# Substitutions in a minibinder against Thermoflexus peroxiredoxin

A phenylalanine in a loop of the target, peroxiredoxin from Thermoflexus, lies against both helices of a 64-residue minibinder. Every structure and binding outcome described here comes from computation, not experiment.

Target sequence: MRKAGTVLTLGLFLLMACQRGTANPTGPTMATPITMGLTTGIPAPEFELERLDGGTVRLRDLQGKVVLLNFWASWCVPCREEMPLLASIYRDYHAQGLEILGINLTSQDDFGEVRKFVEEFDPPFPILLDPNGRAERDYRIFGVPTTVFITREGIVHRVKVGILKGREDVEQTIRPLLGLR

Starting binder sequence: DDYSEEVFLQLAYMYAKYYYKLKNDRRHRHDRRWRRWKRRYLRIYARWFRRTLRVYRQWLRARQ

Structure prediction before any mutation:
């Protein structure tokens, strides 16, 4: 029995680390899960946010719809670049039960620039404001754009951090949720 | 998507990319309002870059 087995280095160990990295405490203590992003499979955090054009939206009032939350900021170039895709998806799927809400990180943004952004793009879906940063915190937003896909039952199905990969990628997620082939 | 190392690195790269694009843009350098706007946005990109790295370090520690 010799050395043959050692060959395995661990590059792997890149953190399979699991072994070390699991560092499973010997107690039931789960090291407080570091939830640096939103976990899928949980109920989507509730919110009540004001629309830019007046009125209020509560997430609970959208039960029965597939909901896409798009977290964005006016200074975010990729957020601007994906707005046409979101607009196109909204127009094609809204009548079939899709809602899209553009949630501006208002606490991280200049409101004058927010208005200019919306005037330029004129999105067909509601723009919501988060001036106290509560939705940003509850959704664990650490980068923009971030798109959160929520089932008709209000469950977080998918979280995409970074620019959306394109129409087909979005459709592969939302069509099954809408009951479409 | 799953929060993989690649997600954090791509996001950090994106903020650095737009930071340096703006930093190297001198087309309106004689306009005081533009310089103020540029400084503000450079700070925003730097802040979100550092925030991404902080979350990335937290993610790494959680896997130990």
């Amino acid at each position: 029995m010799r050395k043959a087995g050692t060959v395995l280095t661990l590059g792997l160990f890149l953190l399979m680390a699991c072994q070390r990295g699991t560092a499973n405490p010997t107690g039931p203590t789960m090291a407080t899960p570091i939830t640096m992003g939103l976990t899928t499979g949980i109920p989507a955090p509730e919110f009540e946010l004001e629309r830019l054009d007046g009125g209020t939206v509560r997430l609970r009032d959208l039960q029965g719809k597939v909901v896409l939350l798009n977290f964005w900021a006016s200074w975010c170039v990729p957020c601007r670049e994906e707005m046409p895709l979101l607009a196109s998806i909204y127009r094609d799927y809204h009548a079939q039960g899709l809602e899209i809400l553009g949630i501006n990180l208002t606490s991280q943004d200049d409101f004058g620039e927010v208005r200019k952004f919306v005037e330029e793009f004129d999105p067909p879906f509601p723009i919501l404001l988060d001036p106290n940063g509560r939705a940003e915190r509850d959704y664990r937003i650490f980068g923009v754009p971030t798109t959160v896909f929520i089932t008709r039952e209000g469950i977080v199905h998918r979280v995409k951090v970074g620019i959306l990969k394109g129409r087909e990628d979005v459709e592969q997620t939302i069509r099954p949720l809408l009951g479409l082939r | 998507d799953d929060y993989s190392e690649e997600v954090f690195l791509q996001l950090a790269y994106m903020y650095a990319k737009y930071y340096y694009k703006l930093k190297n843009d001198r087309r309106h350098r004689h306009d005081r309002r533009w310089r103020r706007w540029k400084r503000r946005y450079l700070r925003i990109y730097a802040r979100w870059f550092r925030r991404t790295l902080r979350v990335y370090r937290q993610w790494l520690r959680a896997r130990q």

Each design makes one substitution in the baseline, the best binder so far, which is initially the starting sequence. Only a design that ranks higher is carried forward.

## 1. Position 8

In the binder's first helix, Phe8 rests against target Phe142. What does leucine in place of Phe8 do?

Result: Predicted binding is weaker. Leucine still touches Phe142, but probably matches its flat face less well than an aromatic ring does.

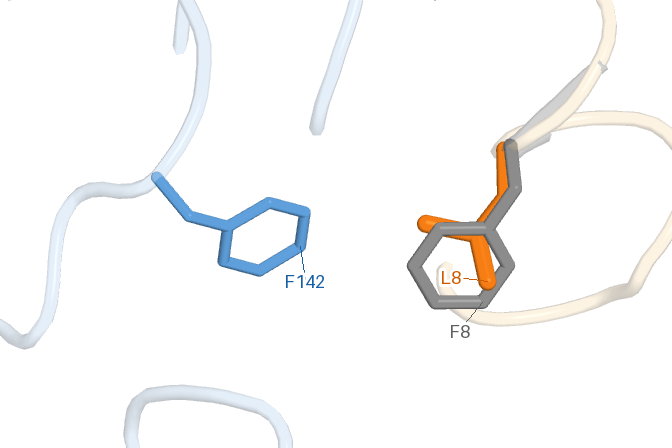
Leucine (orange) in place of Phe8 (gray), with target Phe142 (blue). Dashes in these pictures mark polar contacts in a single prediction; some don't hold up in repeat predictions, and the text doesn't count them.

## 2. Position 41

Tyr41, in the second helix, lies against target Trp75. How does arginine in place of Tyr41 fare?

Result: The design ranks higher and becomes the baseline. Arginine keeps the Trp75 contact and adds a salt bridge to target Glu113, a plausible benefit of a long side chain with a charged tip. The pose also shifts, bringing binder Tyr20 onto target Leu14 and binder Phe49 onto target Leu15.

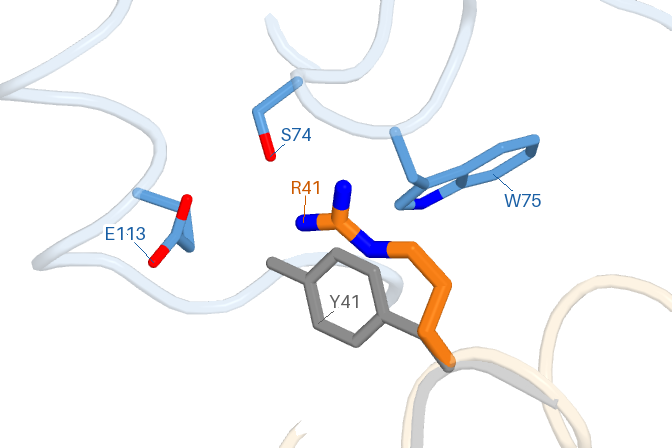
Arginine in place of Tyr41, with target Ser74, Trp75 and Glu113.

## 3. Position 49

Phe49 of the second helix now touches target Leu15. What happens with tyrosine in place of Phe49?

Result: Predicted affinity is about the same. Tyrosine contacts target Leu12 and hydrogen-bonds to its backbone, perhaps only repaying the cost of removing water from the hydroxyl.

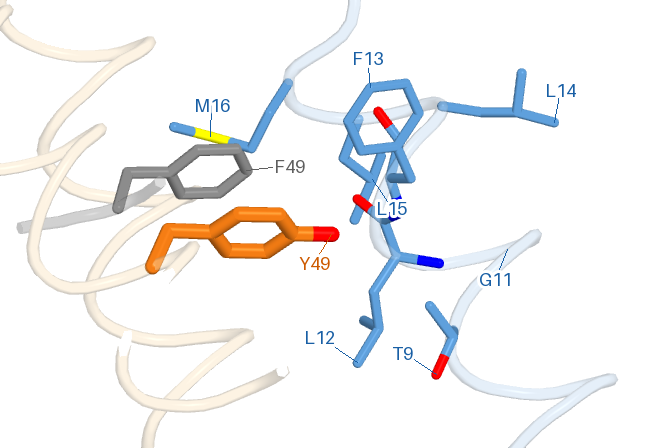
Tyrosine in place of Phe49, with target residues including Leu12 and Leu15.

## 4. Position 61

Arg61, near the end of the second helix, has no consistent target partner. Does isoleucine in place of Arg61 matter?

Result: The rank hardly moves. Although the pose shifts, isoleucine finds no partner either, suggesting that this position lies outside the interface.

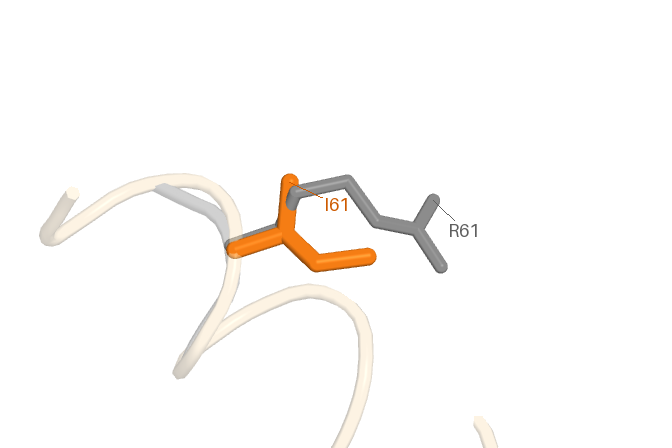
Isoleucine in place of Arg61, with no target residue near enough to draw.

## 5. Position 58

In the second helix, Gln58 touches target Thr35 and hydrogen-bonds to its backbone. What follows from histidine in place of Gln58?

Result: Predicted binding is similar. Histidine touches Thr35 without the hydrogen bond. In the shifted pose, binder Thr52 bonds to the backbone of target Phe142, so gains may offset losses.

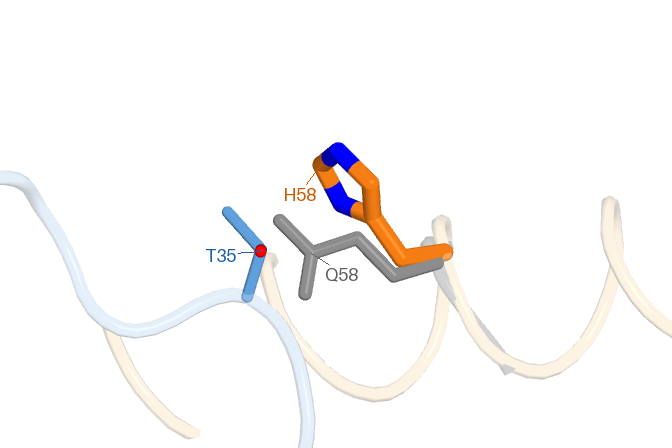
Histidine in place of Gln58, with target Thr35.

## 6. Position 12

Ala12, in the first helix, makes no lasting contact with the target. How does leucine in place of Ala12 compare?

Result: The substitution is predicted to improve binding and joins Arg41 in the baseline. Leucine reaches target Val7, while binder Ala16 and Tyr19 meet target Leu10 and Leu14, respectively. Broader coverage of this hydrophobic target helix is the likely reason.

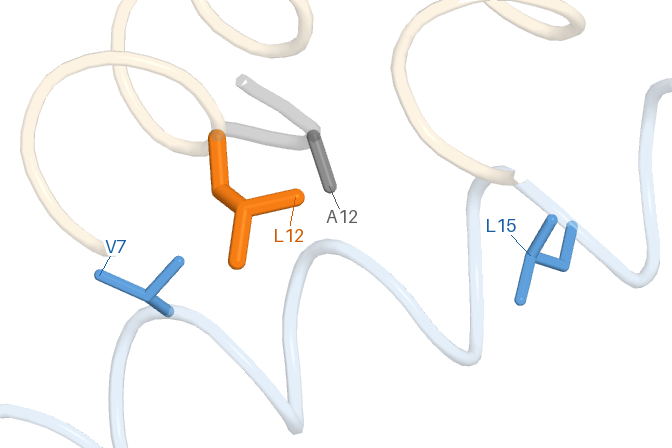
Leucine in place of Ala12, with target Val7 and Leu15.

## 7. Position 2

Asp2, in the binder's opening loop, lies along target Arg158, Val159 and Lys160 and forms a salt bridge with Arg158. What does phenylalanine in place of Asp2 do?

Result: This design ranks lower. The ring touches target Thr40 and Val159, the pose shifts, and binder Leu12 leaves target Val7. An acid probably suits this positively charged strand better than a bulky neutral ring.

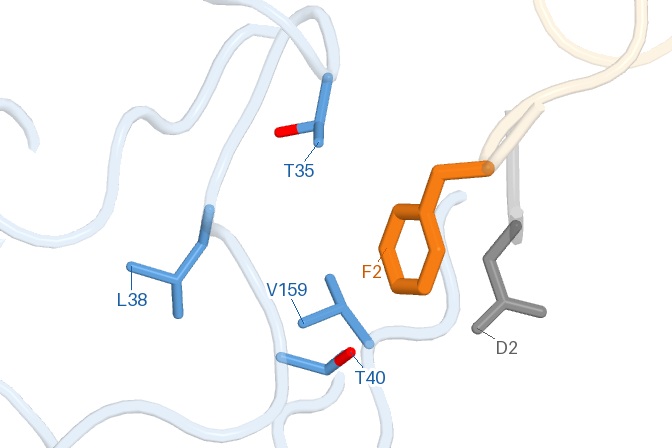
Phenylalanine in place of Asp2, with target Thr35, Leu38, Thr40 and Val159.

## 8. Position 48

From the second helix, Trp48 contacts target Trp75, Leu105, Gln108 and the loop from Ile141 to Val144, and hydrogen-bonds to Gln108. What happens with isoleucine in place of Trp48?

Result: Predicted affinity barely changes, and the baseline keeps tryptophan. Isoleucine retains only the Trp75 contact. Binder Tyr18 gains contacts with target Trp75 and the Val77 backbone, but the contacts do not clearly explain the tolerance.

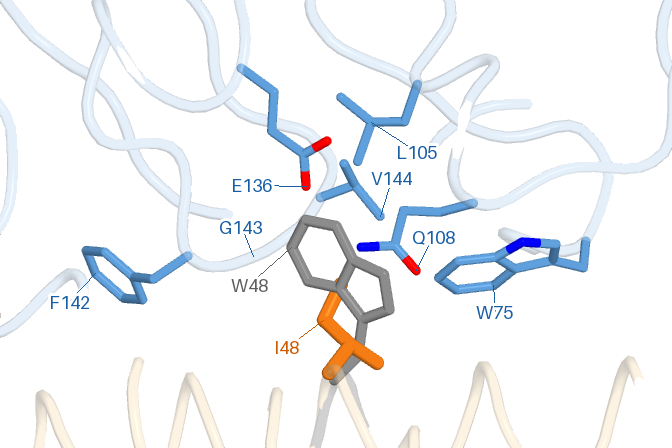
Isoleucine in place of Trp48, with target residues including Trp75, Leu105, Gln108 and Phe142.

## 9. Position 40

Arg40, in the second helix, hydrogen-bonds to the backbone of target Asp109. How does lysine in place of Arg40 rank?

Result: It ranks about level with the baseline. Lysine holds no consistent target contact, which suggests that the hydrogen bond contributes little.

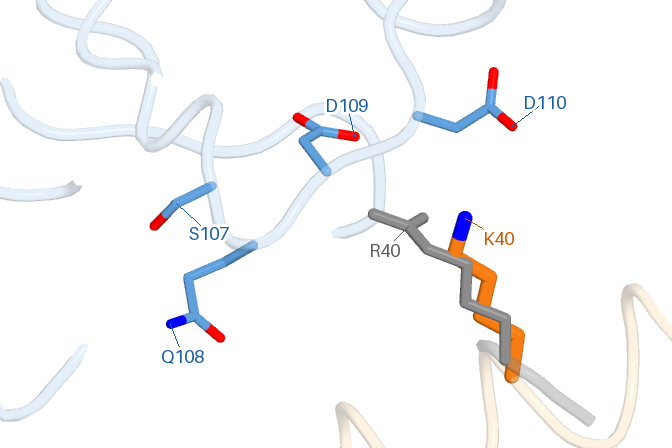
Lysine in place of Arg40, with target Ser107, Gln108, Asp109 and Asp110.

## 10. Position 51

Arg51 of the second helix touches target Ile34 and Phe142, forms a salt bridge with Glu136 and hydrogen-bonds to the Ile141 backbone. What is the effect of valine in place of Arg51?

Result: Predicted binding is far weaker. Valine keeps only the Phe142 contact, and binder Trp48 loses its hydrogen bond to target Gln108. A short, nonpolar side chain cannot supply arginine's polar interactions, which likely explains the drop.

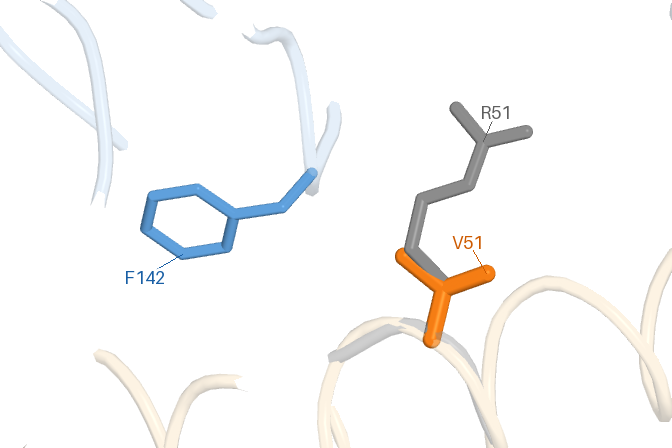
Valine in place of Arg51, with target Phe142.

## 11. Position 16

Ala16, in the first helix, sits against target Leu10. What comes of methionine in place of Ala16?

Result: The design ranks much as the baseline does. Methionine settles on no target residue, and several nearby contacts with the target's hydrophobic helix disappear. A hydrogen bond from binder Tyr3 to the backbone of target Leu38 may compensate.

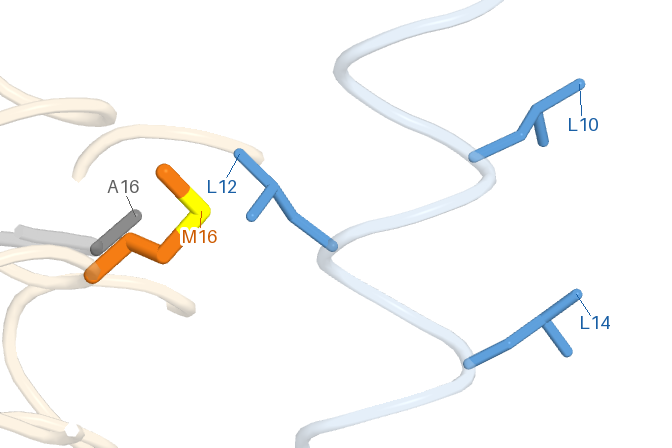
Methionine in place of Ala16, with target Leu10, Leu12 and Leu14.

## 12. Position 8

Binder Phe8 still rests against target Phe142. How does methionine in place of Phe8 fare?

Result: Predicted affinity is far lower. Methionine only grazes Phe142, the pose shifts, and binder Leu12 loses target Val7. Together with the leucine variant at position 8, this suggests that the ring's shape matters beyond its hydrophobicity.

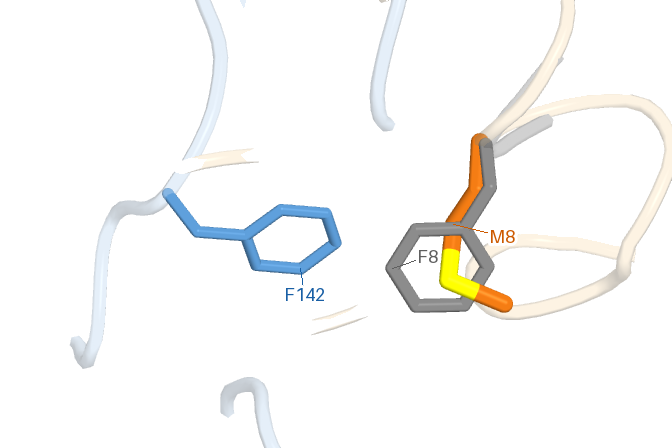
Methionine in place of Phe8, with target Phe142.

## 13. Position 50

In the second helix, Arg50 touches target Leu15 and Thr22, hydrogen-bonding to the latter. Does lysine in place of Arg50 make a difference?

Result: Predicted binding is essentially unchanged. Lysine keeps the Leu15 contact and gives up Thr22, so that hydrogen bond appears dispensable.

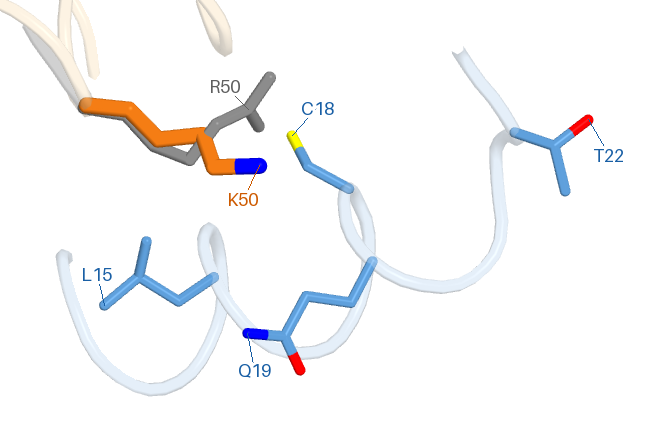
Lysine in place of Arg50, with target Leu15, Cys18, Gln19 and Thr22.

## 14. Position 3

Tyr3, in the opening loop, leans on target Phe142 and Val161. What does leucine in place of Tyr3 do?

Result: Predicted affinity is higher, and Leu3 enters the baseline. Leucine touches the same target residues, while binder Asp2 loses some contact with target Arg158 and Val159. A compact, nonpolar side chain may fit this patch better, though the contacts give no clear reason.

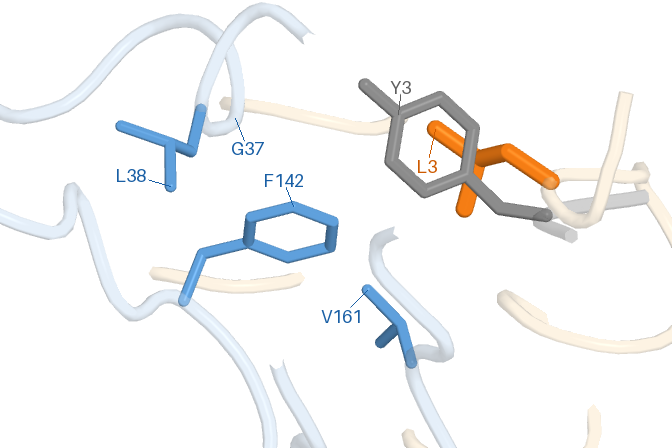
Leucine in place of Tyr3, with target Gly37, Leu38, Phe142 and Val161.

## 15. Position 49

In the current baseline, Phe49 lies against target Gly11 and Leu14. How does tyrosine in place of Phe49 compare in this setting?

Result: Again the rank is about the same. The pose shifts, and tyrosine just brushes target Leu15 and Met16. The hydroxyl seems to offer no net benefit in either setting.

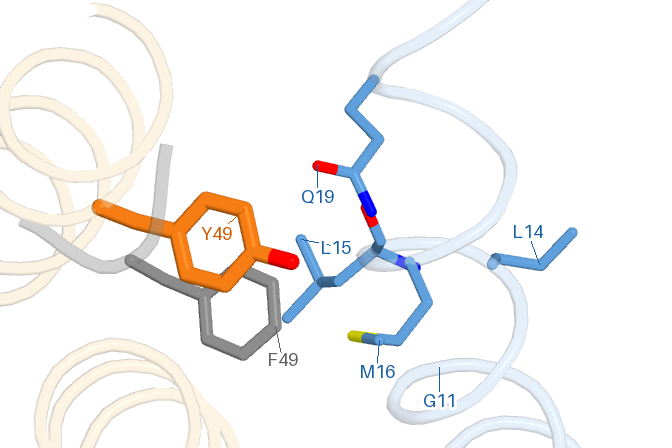
Tyrosine in place of Phe49, with target Gly11, Leu14, Leu15, Met16 and Gln19.

## 16. Position 48

Binder Trp48 still spans target Trp75, Leu105, Gln108 and the loop around Phe142. What happens with valine in place of Trp48?

Result: The substitution is predicted to impair binding. Like isoleucine, valine touches only Trp75, and binder Tyr18 makes the same new contacts. Being smaller, valine may leave too much empty space, although the two variants were made on different baselines.

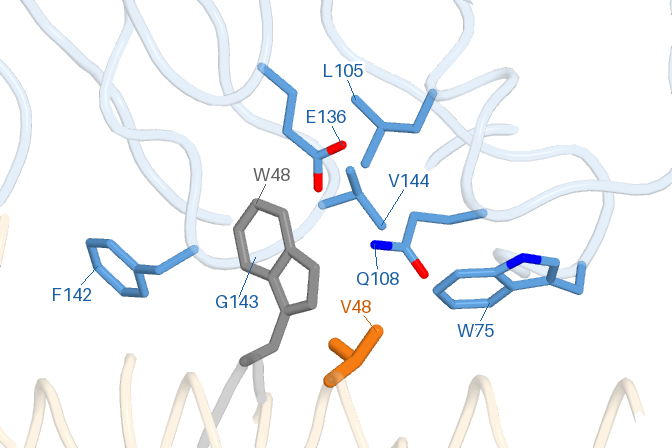
Valine in place of Trp48, with target residues including Trp75, Leu105, Gln108 and Phe142.

## 17. Position 51

Binder Arg51 still engages target Ile34, Glu136, Phe142 and the Ile141 backbone. How does glutamine in place of Arg51 rank?

Result: It ranks lower. Glutamine touches Phe142 and hydrogen-bonds to the backbones of Ile141 and Phe142, but loses Ile34 and the Glu136 salt bridge. The drop is smaller than with valine, suggesting that hydrogen bonding partly makes up for arginine's charge and reach.

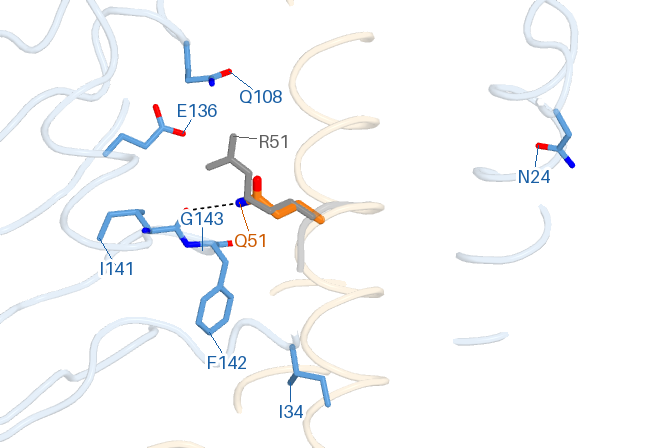
Glutamine in place of Arg51, with target residues including Ile34, Glu136, Ile141 and Phe142.

## The final design

Design 14 is the best overall and ranks far higher than the start. It carries leucine in place of Tyr3, leucine in place of Ala12 and arginine in place of Tyr41, and its interface is predicted with confidence.

Final binder sequence: DDLSEEVFLQLLYMYAKYYYKLKNDRRHRHDRRWRRWKRRRLRIYARWFRRTLRVYRQWLRARQ

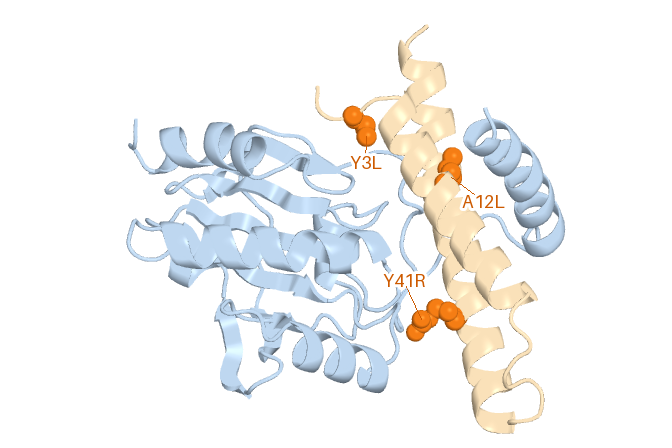
The final complex, with the target pale blue, the binder pale orange and the side chains that differ from the start as orange spheres.

## What this target wants from a binder

The predictions favor hydrophobic cover around target Phe142 and Val161, with an aromatic ring at binder position 8 and leucine at position 3. Between that patch and target Trp75, position 48 is best kept bulky: tryptophan makes the broadest contact, though isoleucine is tolerated. Leucine is also favored at position 12, apparently helping the first helix meet the target's hydrophobic helix, although in the final model it is binder Tyr13 that touches target Val7.

Around these nonpolar surfaces, the predictions favor complementary charges: arginine at 51 for target Glu136 and the Ile141 backbone, and aspartate at 2 for target Arg158. Arginine is preferred at 41, beside target Trp75, though its salt bridge to Glu113 does not persist in the final model.

The substitutions tried at positions 16, 40, 49, 50, 58 and 61 make little predicted difference. What the predictions advise against is leucine or methionine at 8, an uncharged residue at 51, a side chain as small as valine at 48, and a bulky hydrophobic ring at 2.